Interviewer: The starting design is an 82-residue minibinder against a bacterial ATPase, or possibly one domain of it.

Target: MKKELKTSIEGKTLRMEWTCEAPRDSVFAAFTEKEQLEAWWGPEGWETMIKTFEFQPGGVWHYCMRCVDPAQGDFYGMESWGKAIFRHIHAPNTYSHADYFSDASGAISEHLPGSENVTTFLDHGETTLIVFESTYETEAAVQEVLGMGMKEGFTSQLYRLERLLTKR

Starting binder: SEEVREELRRILEEAREALEEGDKERFKEIARRLQRVIIEDFPPRYLPYSRYFLSSVLSSDGDFDLEEAAEALEERIEVLLR

How does it sit?

Designer: Binder helix 2 lies against the target loop carrying Asp74 and Phe75. Helix 3 runs across the middle of the site, with Arg45 forming a salt bridge to target Glu144, and helix 4 rests against target Met148. Every structure and outcome here comes from prediction, with nothing measured at the bench.

Interviewer: In helix 2, Arg36 only grazes target Asp74. Does R36A strengthen or weaken the complex?

Designer: It is predicted to weaken it, so the template, our best design so far, stays. The candidate has no reliable pose. Losing a positive charge near Asp74 may matter more than that faint contact suggests.

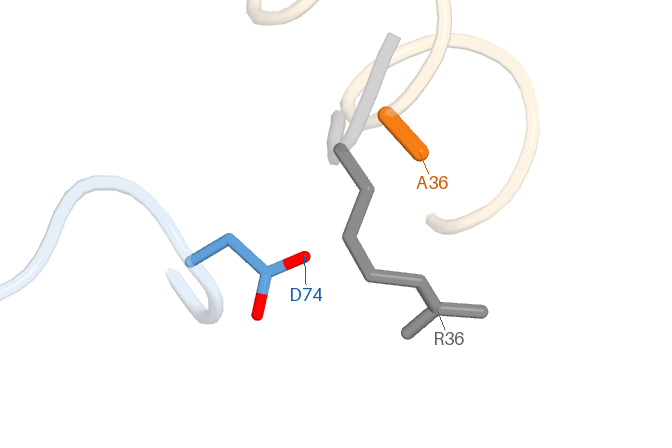
R36A beside target Asp74, with the old side chain gray, the new one orange and target residues blue. Only one of the repeated predictions is pictured each time, with dashes for its possible hydrogen bonds; a bond that most other predictions lack is treated as absent in the text.

Interviewer: Tyr52 in helix 3 touches target Glu152, Gly153 and Ser156, and Leu80 in helix 4 touches Met148. With Y52M and L80F together, is binding tighter or looser?

Designer: Neither: predicted affinity about matches the template, which stays. Met52 keeps only target Glu152, while Phe80 reaches Gly147 as well as Met148. A loss and a gain could be cancelling, but I can't separate them.

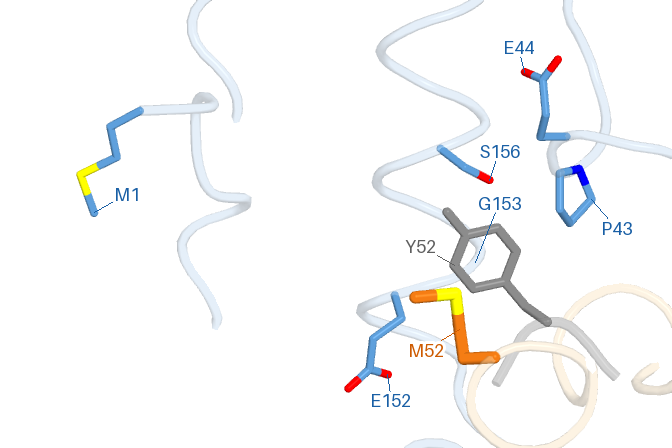
Y52M with target Glu152, Gly153 and Ser156.

Interviewer: Leu58, in helix 3, brushes target Ala71 and Gln72. What would you expect from L58S?

Designer: Probably little change in predicted binding, and it isn't kept. Ser58 makes no lasting contact, but the leucine apparently had little to lose in this template.

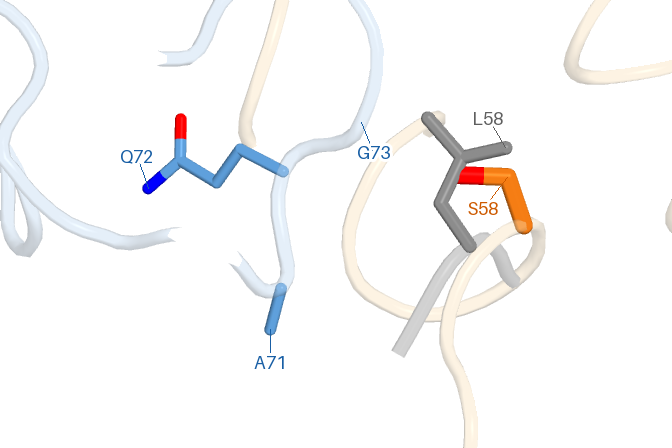
L58S near target Ala71, Gln72 and Gly73.

Interviewer: Arg76, in helix 4, lies against target Met148 and hydrogen-bonds to its backbone. Should I expect R76M to boost binding?

Designer: Yes, a large boost is predicted, and this becomes the template. Met76 still meets Met148, without that hydrogen bond, and binder Ser55 gains one to target Gln72. A flexible nonpolar chain probably suits this greasy patch better than a charge that is costly to bury.

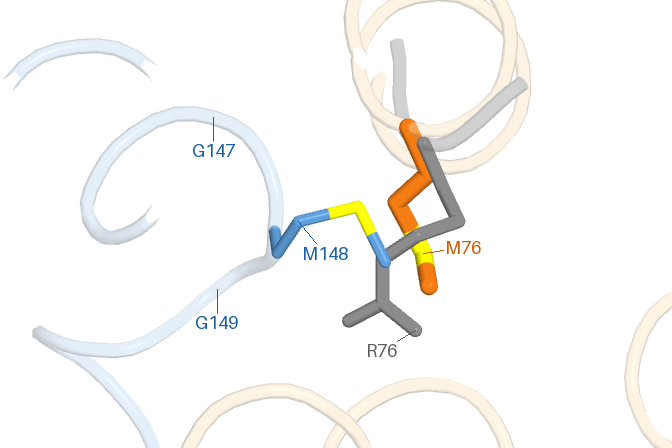
R76M with target Gly147, Met148 and Gly149.

Interviewer: Leu80 touches target Met148, while Arg82, at the binder's tail, has no stable contact. L80Y with R82W: gain, loss or wash?

Designer: A predicted loss, so both are dropped. Neither new ring settles on the target, and binder Ser55 loses its bond to Gln72. Giving up the leucine's contact is a plausible cause, though the tryptophan could contribute.

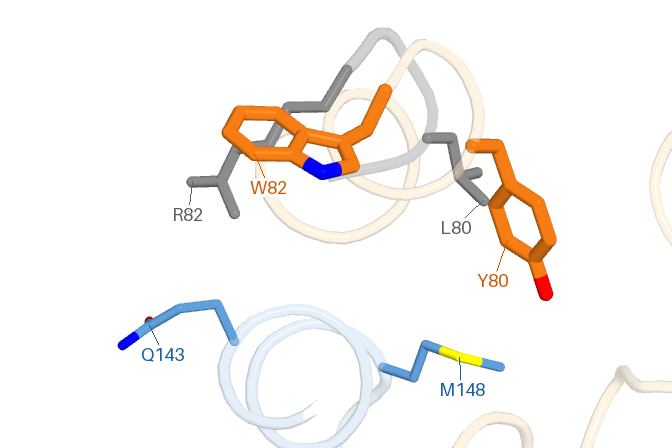
L80Y and R82W with target Gln143 and Met148.

Interviewer: Arg45, in helix 3, touches target Phe101 and Leu112 besides pairing with Glu144. Is R45Y likely to make the binder stickier?

Designer: No, less sticky in the prediction, and arginine stays. Tyr45 keeps the nonpolar contacts but cannot form the salt bridge, which is the likely cost.

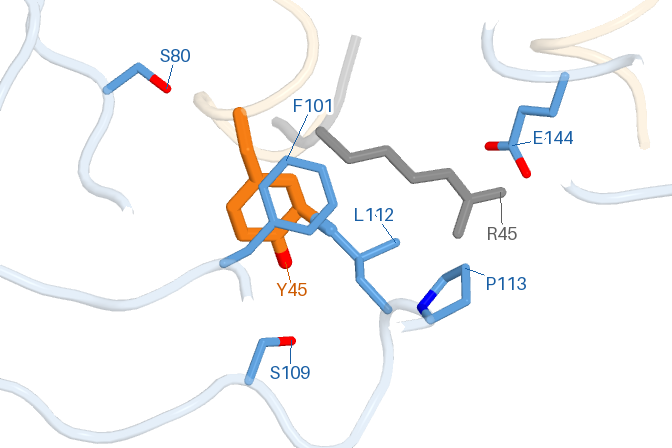
R45Y among target Phe101, Leu112 and Glu144.

Interviewer: Ile39, in helix 2, nestles against target Asp74, Phe75 and Met78. Does I39M strengthen the complex or weaken it?

Designer: It weakens it sharply in the model and is discarded. Met39 touches the same residues, so the contacts don't explain the drop. Perhaps the stiffer, branched isoleucine fits better.

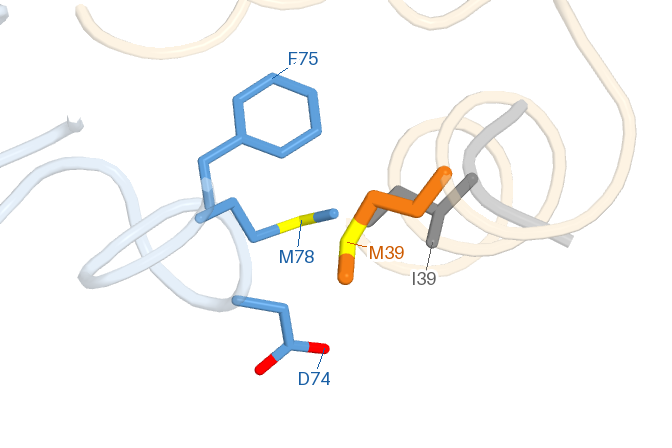
I39M against target Asp74, Phe75 and Met78.

Interviewer: Ser55, in helix 3, touches target Gln72 and hydrogen-bonds to it. Is S55I tighter or looser than the template?

Designer: Looser, as computed, so serine stays. Ile55 touches target Gln72 and Phe75 but has no hydroxyl. The extra nonpolar contact apparently fails to repay the lost hydrogen bond.

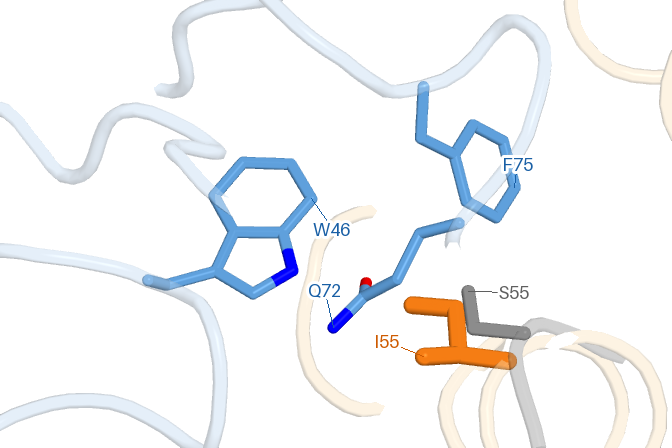
S55I with target Trp46, Gln72 and Phe75.

Interviewer: Val79, in helix 4, sits against target Glu144, Gly147 and Met148. What might V79N do?

Designer: Probably weaken binding a great deal, and it is dropped. The prediction finds no dependable pose. Asparagine likely brings a polar amide to a spot that suits close nonpolar contact.

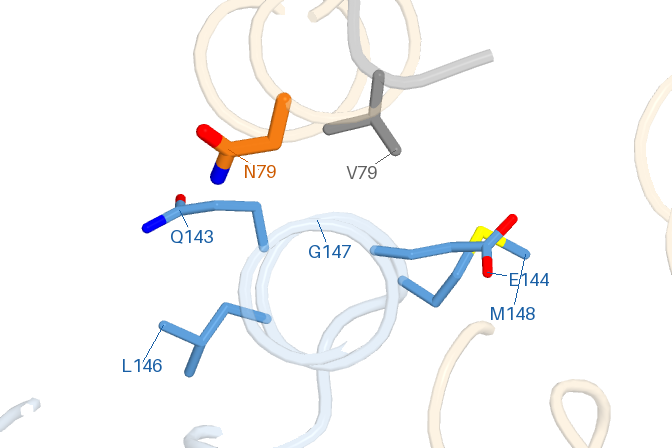
V79N with target Glu144, Gly147 and Met148.

Interviewer: Ser59, in the loop after helix 3, touches target Ala71. Would S59N give a boost?

Designer: No, a steep decline is predicted, and the template stands. The pose is again uncertain, so I can only guess that the larger side chain crowds the target or disturbs the binder's turn.

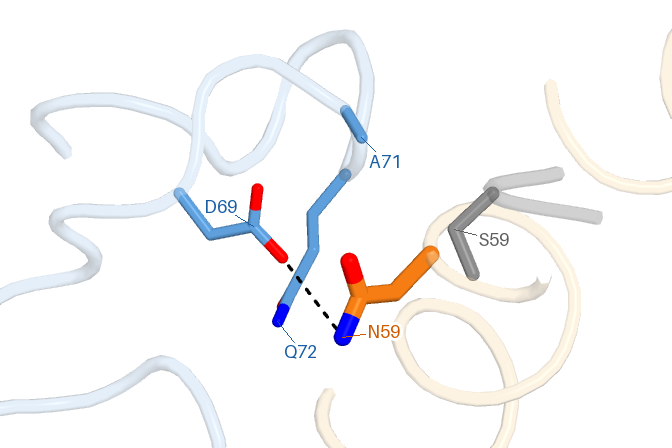
S59N near target Asp69, Ala71 and Gln72.

Interviewer: Back to Leu80 and its contact with target Met148. Is L80Q a gain, a loss or a wash?

Designer: A computed loss, so leucine stays. Gln80 hardly reaches Glu144 or Met148 and the binder shifts, losing the Arg45 salt bridge and the Ser55 hydrogen bond. With phenylalanine tolerated and tyrosine unfavorable, each in a paired change, this position seems to prefer a wholly nonpolar side chain.

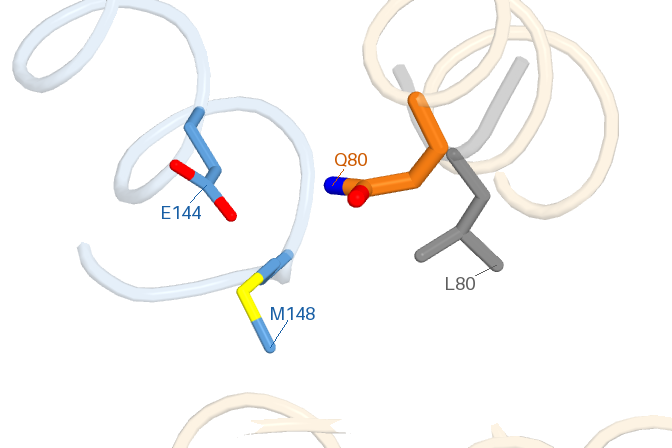
L80Q with target Glu144 and Met148.

Interviewer: Gln35, in helix 2, hydrogen-bonds to the backbone of target Gln72 and Asp74 and touches Gly73, Asp74 and Phe75. Is Q35L likely to be stickier?

Designer: Yes, stickier by prediction, and it becomes the template. Leu35 gives up those bonds but stays against Asp74 and Phe75. Binder Arg32 now bonds to the backbone of target Ala71, and Arg36 settles against Asp74. Leucine probably suits the Phe75 ring while its neighbors take over the polar work.

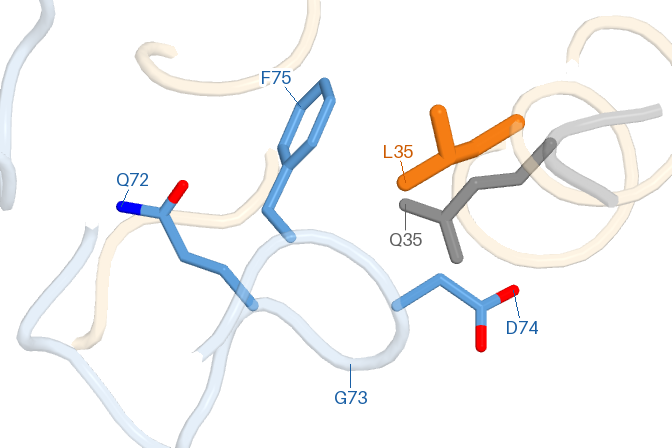
Q35L with target Gln72, Gly73, Asp74 and Phe75.

Interviewer: Leu47, in helix 3, contacts target Phe75 and Met78. Does L47F strengthen or weaken things?

Designer: The model says it weakens the complex, so leucine stays. Phe47 keeps the same partners, but binder Ile39 trades Asp74 for Met78, and Tyr49 loses target Pro113. The bulkier ring may be nudging its neighbors out of place.

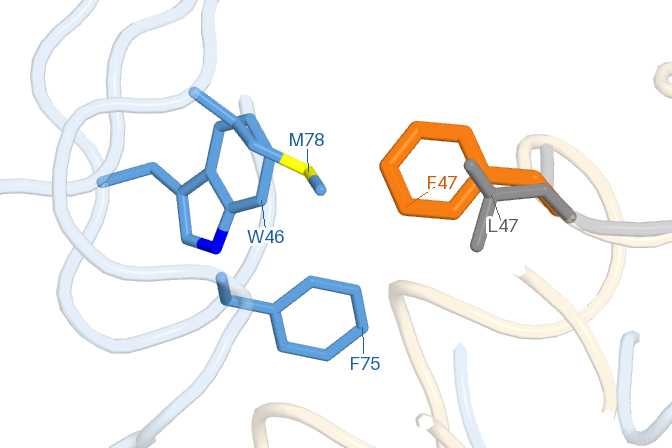
L47F with target Trp46, Phe75 and Met78.

Interviewer: Early in helix 3, Pro44 skims target His111 and Leu112, and Pro48 now rests on Phe101. With P44E and P48R, tighter or looser?

Designer: Tighter in the prediction, and both enter the template. Glu44 lies against target Leu112 and Arg48 against Phe101. Longer side chains may reach better, or removing the prolines may steady the helix, but neither change can be credited alone.

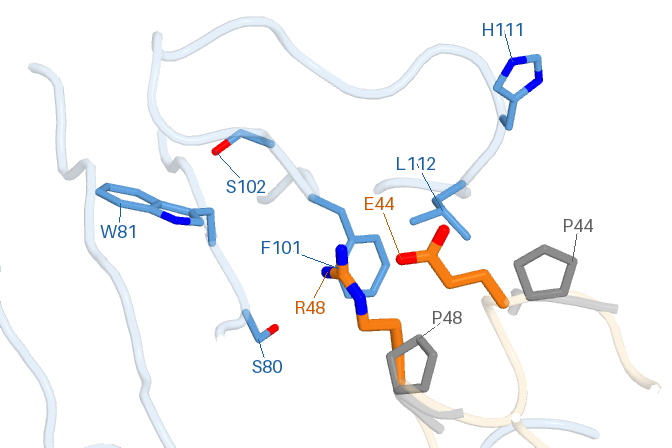
P44E and P48R with target Phe101, His111 and Leu112.

Interviewer: Arg51, in helix 3, touches target Pro43 and Phe75 and hydrogen-bonds to Ser80. What do you expect of R51I?

Designer: Probably no real effect on modelled binding, so arginine stays. Ile51 keeps Pro43 and Phe75 and adds target Trp46, but the Ser80 bond goes, as does binder Tyr52's bond to Gln157. New nonpolar contact seems to offset the polar losses.

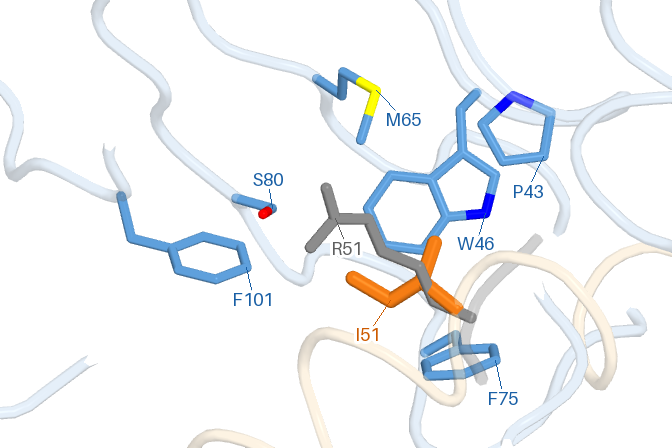
R51I with target Pro43, Trp46, Phe75 and Ser80.

Interviewer: Which design comes out best overall?

Designer: The one carrying Q35L, P44E, P48R and R76M. It is predicted to bind far better than the start, with a confidently modelled interface.

Final binder: SEEVREELRRILEEAREALEEGDKERFKEIARRLLRVIIEDFPERYLRYSRYFLSSVLSSDGDFDLEEAAEALEEMIEVLLR

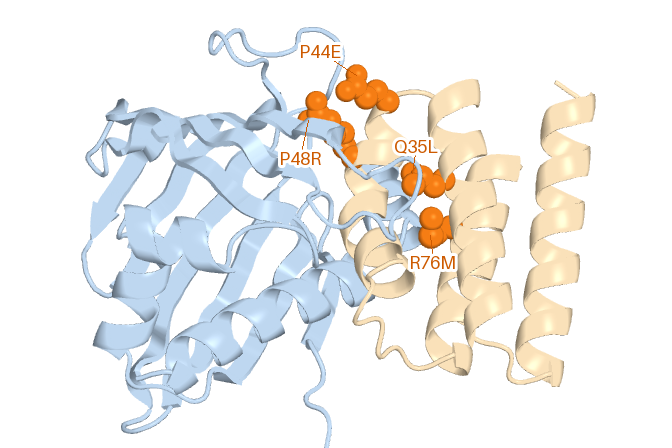
The whole final complex, with the target pale blue, the binder pale orange and side chains that differ from the start as orange spheres.

Interviewer: So what does this target want from a binder?

Designer: The predictions favor nonpolar side chains on two patches. Around target Gly147 and Met148, that means binder Met76, Val79 and Leu80. Around target Asp74, Phe75 and Met78, it means Leu35, Ile39 and Leu47, where shape seems to matter too.

They also favor particular polar partners: binder Arg45 for target Glu144, Arg36 for Asp74, with which it ends up forming a salt bridge, and Ser55 for Gln72. Glu44 and Arg48 are favored as a pair over the prolines, while binder positions 51 and 58 look more forgiving.

They argue against arginine at binder position 76, amides at 79 or 80, methionine at 39, phenylalanine at 47 and asparagine at 59, and against trading the polar partners at 36, 45 and 55 for more hydrophobic residues.